# Mutating an antibody Fv against Sphingomonas peptidase M4

The target, peptidase M4 from Sphingomonas (possibly a single domain of it): MKPHILLPLLALSGALLPTAASAAPKPKLTMAQARAIALKRAPGAIKDAEYEHEGRGWRFSFDILQGKRIHEIGVDAMTGAIVEDKYEALDSKD

The starting antibody Fv: VH: QVQLVQSGAEVKKPGASVKVSCKASGYTFTRKAMHWVRQAPGQGLEYMGWIAPSSGGTNYAQKFQGRVTMTRDTSISTVYMEVRRLRSDDTAVYYCATSIGLHIVWGQGTLVTVSS VL: DIVMTQSPSSLSASVGDRVTITCRASQNVSNLLHWYQHEPGKAPKLLIYAANSLAGGVTSRFSGSGSGTDFTLTISTLQPEDFATYYCLQKYSQLLTFGGGTKVDIK

Computed backbone of the complex, before any changes:
Amino acid sequence: MKPHILLPLLALSGALLPTAASAAPKPKLTMAQARAIALKRAPGAIKDAEYEHEGRGWRFSFDILQGKRIHEIGVDAMTGAIVEDKYEALDSKD
Amino acid sequence: QVQLVQSGAEVKKPGASVKVSCKASGYTFTRKAMHWVRQAPGQGLEYMGWIAPSSGGTNYAQKFQGRVTMTRDTSISTVYMEVRRLRSDDTAVYYCATSIGLHIVWGQGTLVTVSS
Amino acid sequence: DIVMTQSPSSLSASVGDRVTITCRASQNVSNLLHWYQHEPGKAPKLLIYAANSLAGGVTSRFSGSGSGTDFTLTISTLQPEDFATYYCLQKYSQLLTFGGGTKVDIK
């Protein structure tokens, strides 16, 4: 007789659990460590930074001004590996 | 061009939930985190958290942990933000936002009014 | 969370005035500090990014300075369209935080 009274309550309690979406993991690198890695790869002035999940994992993404171009460097938040290294065109006339 | 288009205004009673949508276009949806920010009447902007569309992973500001859930549907490039157990002080305009290049692109805002 | 303390919370000024708004972070945020303009009923508008870089399409009356923990937004010659609320935002930590805002009202 447990199931017909306690199961609905347990099911309601179970419904309070978060579904498949999970919190972002704590990075092993600090922003300062990731910044240093990015600047070593692409010396310049950092104009923006984000912590995001893209491709194979969580990363710090840096937009680094080098002369007239923005160099985007992604640093894996767990390993420090460079996972993105590309140029963005500077803004066209807005 | 990059656009974030949010669902329309909602009126809710205390204790209810609200789910606001944000549809993205003009960029690769899964490459950038989607952020949520709100502003209550007469108050400043308040950061709520972000979702990574590629994984569905989230990071919530401490104030909202336990009451806010963000989800996404990559097939329609849409993020959802739900606030549960609404109180009158949850009355605010809610914004989604994402970084594109050196700028942050904002949605138009969604007014949520919580009243008895 | 990194706390952003913005001052003043409000000010009254006349068209033509020079306006200075400050923002202090509870921790070093490097140059990852942005300034936004917000008018009621509209989305926030980026003015200054990375402490001192003018956003595209923004008038050069706006300028930013500072690094680390202390930052300043300056409006050199206030215009009628500049009466709004201004926010600083740090992007150094995983969770972004805004300052409390500065409402600039007509005198």
């Amino acid at each position: 007789m447990k199931p017909h009274i306690l199961l609905p309550l347990l099911a309601l309690s179970g419904a309070l659990l978060p579904t498949a979406a999970s919190a972002a993991p704590k990075p092993k690198l600090t922003m300062a460590q990731a910044r240093a890695i990015a600047l070593k790869r692409a010396p310049g002035a950092i104009k923006d930074a984000e912590y995001e999940h893209e491709g194979r994992g969580w990363r710090f993404s840096f937009d680094i001004l080098q002369g007239k171009r923005i160099h985007e460097i992604g640093v894996d938040a767990m390993t420090g590996a460079i996972v993105e290294d590309k140029y963005e065109a500077l803004d066209s006339k807005d | 061009q990059v656009q974030l288009v949010q669902s329309g205004a909602e009126v809710k009673k205390p204790g209810a939930s609200v789910k606001v949508s944000c549809k993205a276009s003009g960029y690769t949806f899964t490459r950038k985190a989607m952020h949520w920010v709100r502003q209550a009447p007469g108050q400043g902007l308040e950061y709520m958290g972000w979702i990574a569309p590629s994984s569905g992973g989230t990071n919530y500001a401490q104030k909202f942990q336990g009451r806010v859930t963000m989800t996404r549907d990559t097939s329609i490039s849409t993020v959802y933000m739900e606030v549960r157990r609404l109180r009158s002080d949850d009355t605010a305009v809610y914004y989604c936002a994402t970084s594109i290049g050196l700028h942050i692109v904002w949605g138009q805002g969604t007014l949520v009014t919580v009243s008895s | 969370d990194i706390v952003m303390t913005q001052s003043p919370s409000s000010l009254s000024a006349s068209v033509g005035d020079r306006v200075t708004i400050t923002c202090r972070a509870s921790q070093n945020v490097s140059n990852l500090l942005h300034w936004y303009q917000h008018e009621p009923g509209k989305a926030p508008k980026l003015l200054i990014y990375a402490a001192n870089s003018l956003a595209g399409g923004v008038t050069s009356r706006f300028s930013g300075s500072g690094s680390g923990t202390d930052f300043t937004l300056t409006i050199s010659t206030l215009q009628p369209e500049d009466f709004a609320t201004y926010y600083c935002l740090q992007k150094y930590s995983q969770l972004l935080t805004f300052g409390g805002g500065t409402k600039v009202d007509i005198k």

The site centers on a target strand, Ile46 to Glu54, which carries Lys47, the acidic Asp48 and Glu50, and the rings of Tyr51 and His53. Around it lie Trp58, a loop including Ala21 to Ala24, a helix bearing Met31, and an acidic tail with Glu88 and Asp94.

Antibody residues are marked HC (heavy chain) or LC (light chain), and unmarked residues belong to the target. Numbering is sequential along each chain. All structures and effects on binding are computed rather than measured.

## Trial 1: HC Ser99Thr

HC Ser99, in CDR-H3, hydrogen-bonds to Glu50. The threonine variant is predicted to associate about as readily as the starting design, which remains the running best. Threonine keeps the hydroxyl and its bond, although LC Lys91 loses a salt bridge to Glu50.

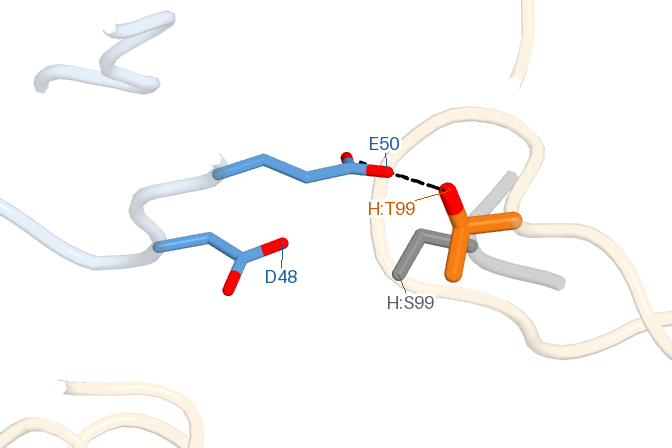
HC Ser99Thr, with the old side chain gray, the new one orange, and target Asp48 and Glu50 blue. Here and below, any dashes link polar atoms that lie close in one sampled model; a bond that most other predictions lack is treated as absent in the text.

## Trial 2: LC Gly56Thr

LC Gly56, in CDR-L2, grazes Asp94. Given threonine, the antibody is expected to bind about the same, so glycine stays. The pose shifts and LC His34 gains a hydrogen bond to Asp48, but the threonine itself only brushes Asp91.

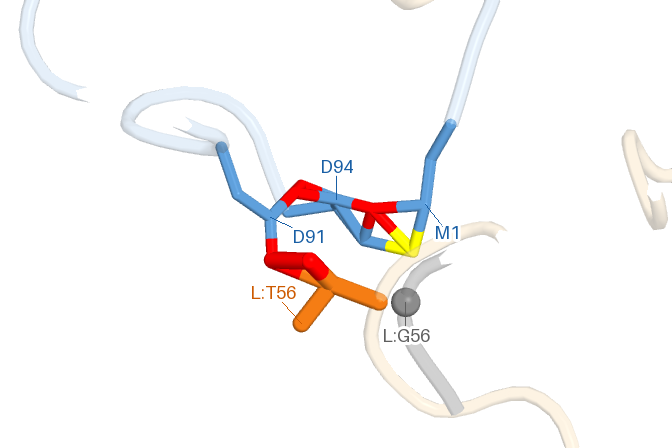
LC Gly56Thr with target Asp91 and Asp94.

## Trial 3: LC Lys91Gln

LC Lys91, in CDR-L3, rests against Asp48 and forms salt bridges with Asp48 and Glu50. The computed call on glutamine is unfavorable. No reliable pose emerges, plausibly because a neutral amide cannot replace a positive charge between two carboxylates.

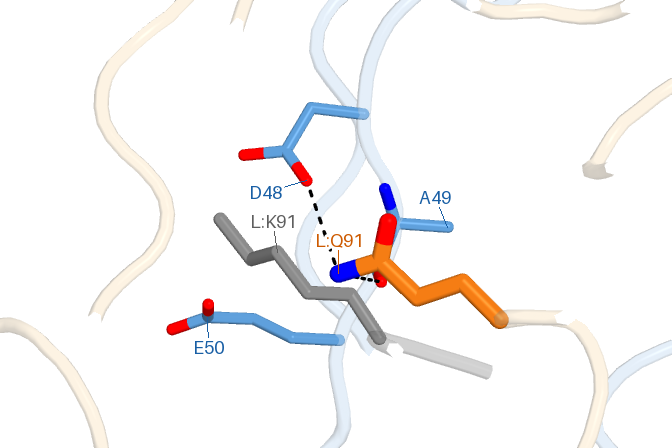
LC Lys91Gln with target Asp48, Ala49 and Glu50.

## Trial 4: HC Thr58Ser

HC Thr58, in CDR-H2, makes backbone-to-backbone hydrogen bonds with Ser22 and Ala24. With serine, predicted affinity holds, and the running best is unchanged. Serine still bonds to the backbone of both residues, suggesting that threonine's methyl group matters little.

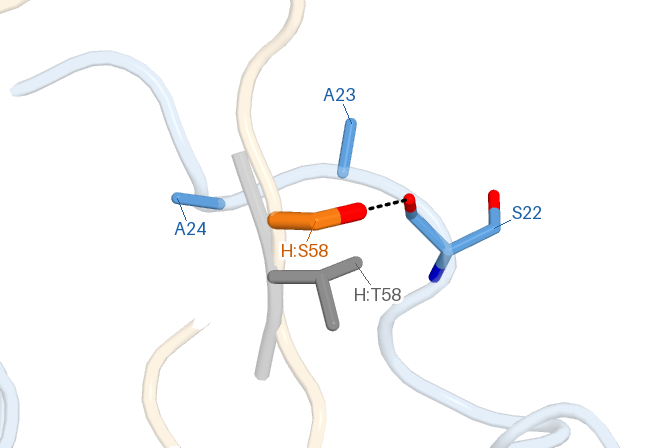
HC Thr58Ser with target Ser22, Ala23 and Ala24.

## Trial 5: LC Ala50Trp

LC Ala50, in CDR-L2, sits against Lys47. The tryptophan variant is expected to associate less readily than the running best. It cannot be placed with confidence; the indole is probably too large for a space that suits a methyl group.

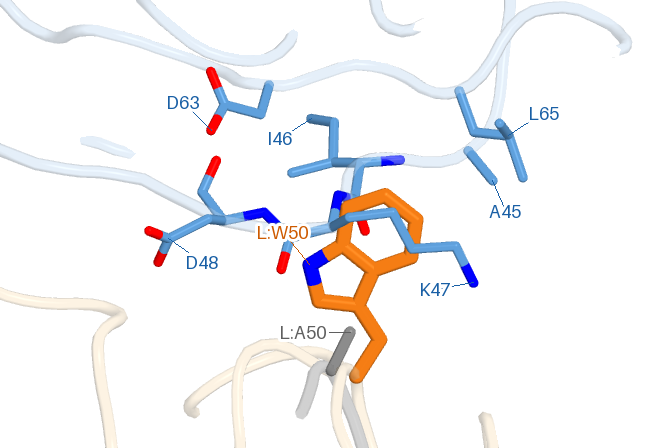
LC Ala50Trp laid onto the earlier pose, with target Ile46, Lys47 and Asp48.

## Trial 6: LC Gly56Asp

This mutation puts a charge where LC Gly56 skims Asp94. The antibody is predicted to bind much as before, and the change is not kept. Aspartate finds no lasting partner, which, together with the threonine result, suggests a tolerant position at the rim.

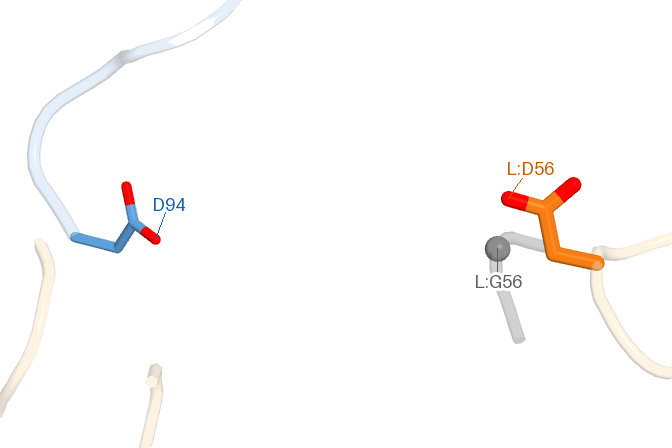
LC Gly56Asp with target Asp94.

## Trial 7: HC Gly101Asp

HC Gly101, in CDR-H3, lies just within reach of Asp48, Asp63 and Glu88. The predicted effect of aspartate is neutral, so glycine stays. The new carboxylate sits near the like-charged Glu88, and LC Lys91 stops packing against Asp48. These contacts do not explain why the mutation is tolerated.

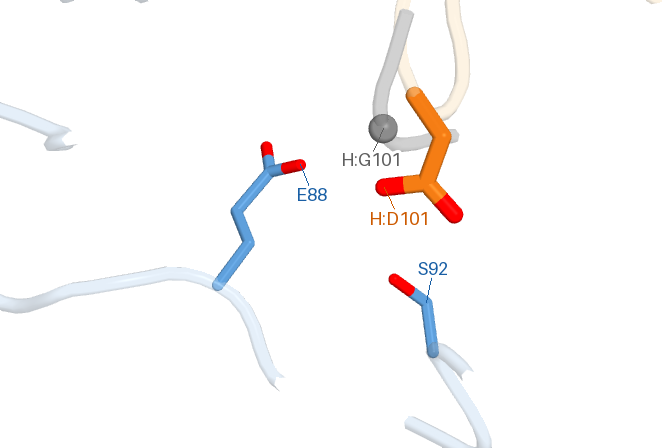
HC Gly101Asp with target Glu88 and Ser92.

## Trial 8: HC Gly57Glu

HC Gly57, in CDR-H2, lightly contacts Ser22 and Trp58. With glutamate, modelled affinity decreases. The pose is uncertain, but there may be little room for a side chain here, or the loop may need glycine's backbone flexibility.

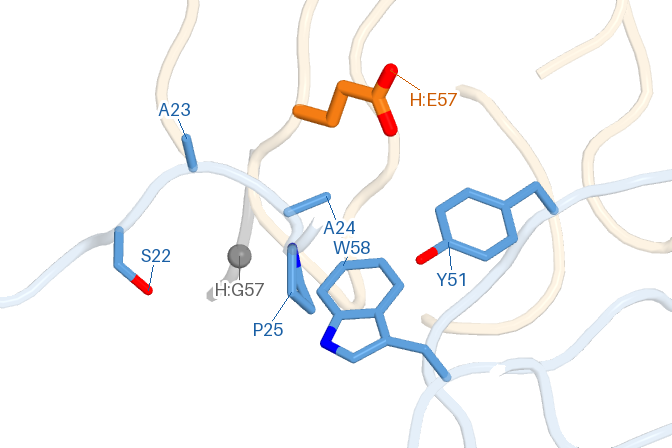
HC Gly57Glu laid onto the earlier pose, with target Ser22, Ala24 and Trp58.

## Trial 9: LC Lys91Leu

Leucine replaces LC Lys91, which pairs with Asp48 and Glu50. This variant is predicted to associate less readily than the running best, and it yields no dependable pose. Since neither a polar nor a hydrophobic substitute serves, the charge is probably what matters.

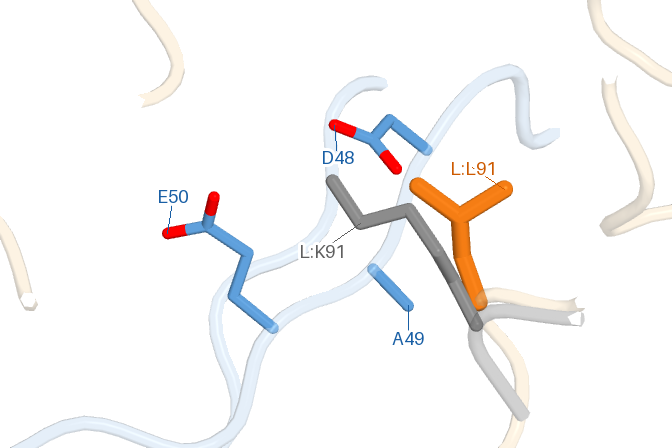
LC Lys91Leu laid onto the earlier pose, with target Asp48, Ala49 and Glu50.

## Trial 10: LC Leu32Tyr

LC Leu32, in CDR-L1, lies against Asp48 and Ala49. Given tyrosine, the antibody is predicted to bind worse. The complex is too uncertain to show new contacts, though a longer, rigid ring may not fit against the strand.

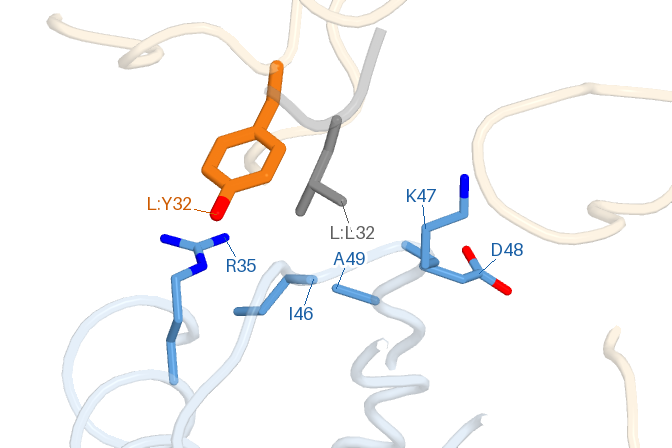
LC Leu32Tyr with target Arg35, Asp48 and Ala49.

## Trial 11: HC Gly101Arg

HC Gly101 makes only glancing contact with Asp48, Asp63 and Glu88. The computed call on arginine is favorable, and this variant becomes the running best. Arginine lies along Glu88 and forms salt bridges with Glu88 and Asp94, while LC Leu32 gains contact with Met31. A long, positive side chain appears to recruit the acidic tail, which aspartate cannot do.

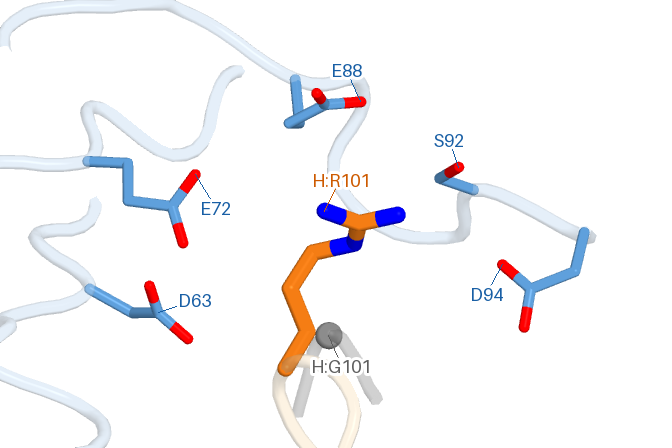
HC Gly101Arg with target Asp63, Glu88 and Asp94.

## Trial 12: HC Ser55His

HC Ser55, in CDR-H2, rests on His53. With histidine, predicted affinity increases, and the mutation joins the running best. The imidazole contacts both His53 and Trp58, so the gain probably comes from covering more of this aromatic patch.

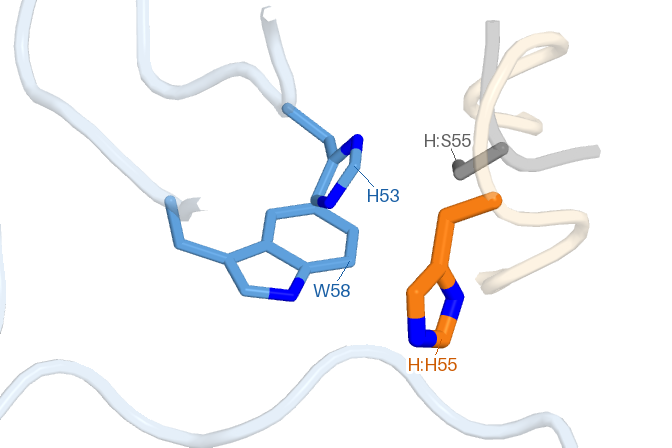
HC Ser55His with target His53 and Trp58.

## Trial 13: HC Gly57Ser

HC Gly57 now brushes Ser22, Ala23, Ala24 and Trp58. The serine variant is expected to associate less readily than the running best. Serine presses on Trp58, HC His55 loses its contact with that ring, and HC Arg31 comes near the like-charged Arg59. As with glutamate, crowding or lost flexibility is a plausible cause.

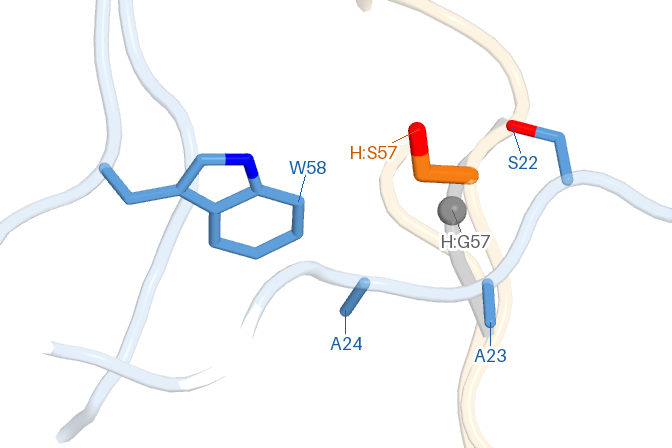
HC Gly57Ser with target Ser22, Ala23, Ala24 and Trp58.

## Trial 14: HC Leu102Phe

HC Leu102, in CDR-H3, leans on Lys47 in the running best. Given phenylalanine, the antibody is expected to bind about equally well, so leucine stays. The ring contacts Lys47, Asp48 and Ile70, and Glu50 gains a hydrogen bond from HC Ser99 and a salt bridge from LC Lys91. Extra contacts need not mean stronger predicted binding.

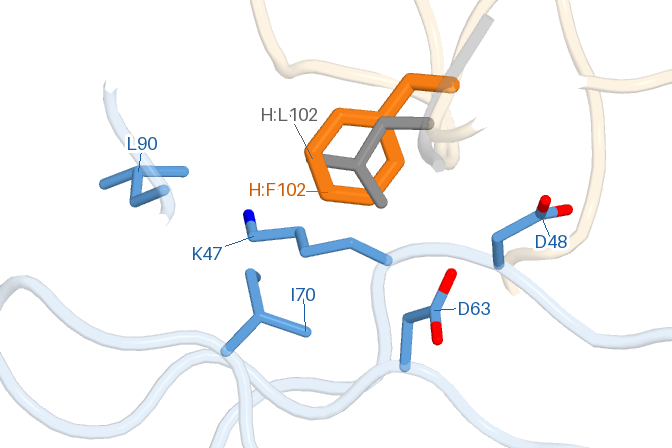
HC Leu102Phe with target Lys47, Asp48 and Ile70.

## Trial 15: HC Ser99Ile

In the running best, HC Ser99 hydrogen-bonds to Asp48. The predicted effect of isoleucine is favorable, and it is carried forward. Isoleucine has no persistent target contact of its own. HC Leu102 moves from Lys47 to Asp48, LC Lys91 gains a hydrogen bond to the Ala49 backbone, and HC Arg31 stops packing against Glu54. The benefit may be indirect, through a reshaping of CDR-H3 that threonine, tried in the starting design, perhaps does not provide.

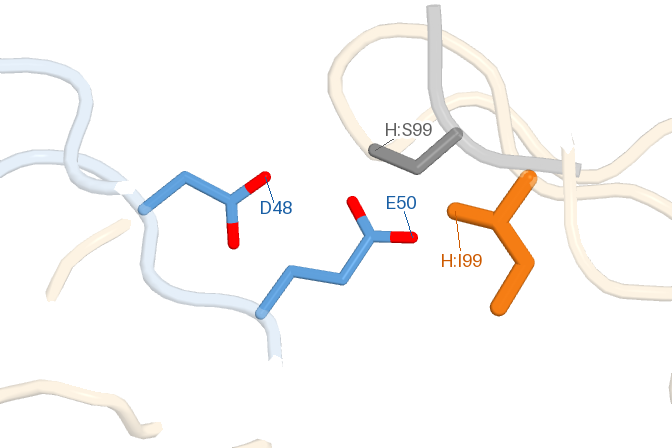
HC Ser99Ile with target Asp48 and Glu50.

## Trial 16: LC Gln94Thr

LC Gln94, in CDR-L3, lies against Pro27 and Tyr51. With threonine, computed affinity holds, and glutamine stays. The shorter side chain keeps only Tyr51, so the Pro27 contact seems dispensable.

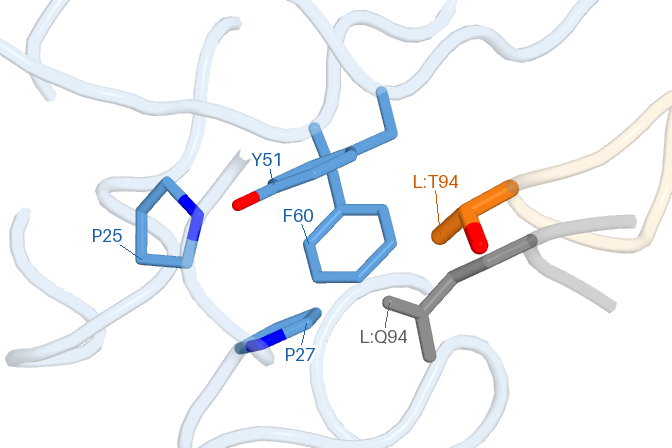
LC Gln94Thr with target Pro27 and Tyr51.

## Trial 17: HC Leu102Ile

HC Leu102 now rests against Asp48. The isoleucine variant is predicted to associate far less readily than the running best. Isoleucine still contacts Asp48, but LC Lys91 loses its bond to the Ala49 backbone. Branching at the beta carbon, absent in leucine and phenylalanine, may strain the loop, though the contacts hardly explain so large a drop.

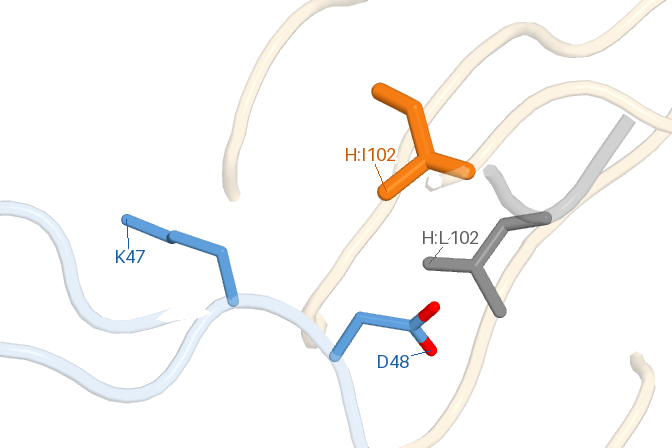
HC Leu102Ile with target Lys47 and Asp48.

## HC Ser55His + HC Ser99Ile + HC Gly101Arg

The overall best design carries these three mutations: VH: QVQLVQSGAEVKKPGASVKVSCKASGYTFTRKAMHWVRQAPGQGLEYMGWIAPSHGGTNYAQKFQGRVTMTRDTSISTVYMEVRRLRSDDTAVYYCATIIRLHIVWGQGTLVTVSS VL: DIVMTQSPSSLSASVGDRVTITCRASQNVSNLLHWYQHEPGKAPKLLIYAANSLAGGVTSRFSGSGSGTDFTLTISTLQPEDFATYYCLQKYSQLLTFGGGTKVDIK

It is predicted to bind far better than the starting design, and its interface is modelled with confidence.

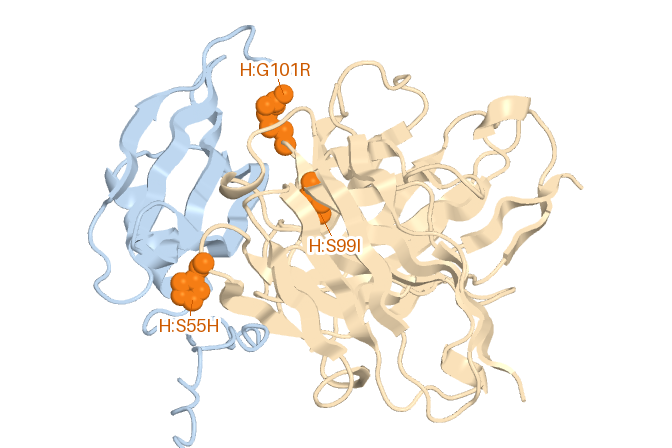
The final complex, with the target pale blue, the antibody pale orange, and HC His55, HC Ile99 and HC Arg101 as orange spheres.

## What this target wants

The predictions favor positive side chains facing the target's acids. LC Lys91 pairs with Asp48 and Glu50, and HC Arg101 reaches the acidic tail, although in the final model it packs against Asp94 without its earlier salt bridges.

They also favor rings at the aromatic patch, where HC Trp50 meets Tyr51 and Trp58, and HC His55 meets His53 and Trp58. Nearby, HC Ser54 hydrogen-bonds to His53, and threonine or serine at HC 58 holds the backbone of Ser22 and Ala24. In CDR-H3, they favor isoleucine at HC 99 and leucine at HC 102, where phenylalanine is tolerated in an earlier design.

The changes tried at LC 56 and LC 94 make little predicted difference. Those to avoid are removing the charge of LC Lys91, putting large aromatics at LC Ala50 or LC Leu32 against the central strand, adding a side chain at HC Gly57, and placing beta-branched isoleucine at HC 102.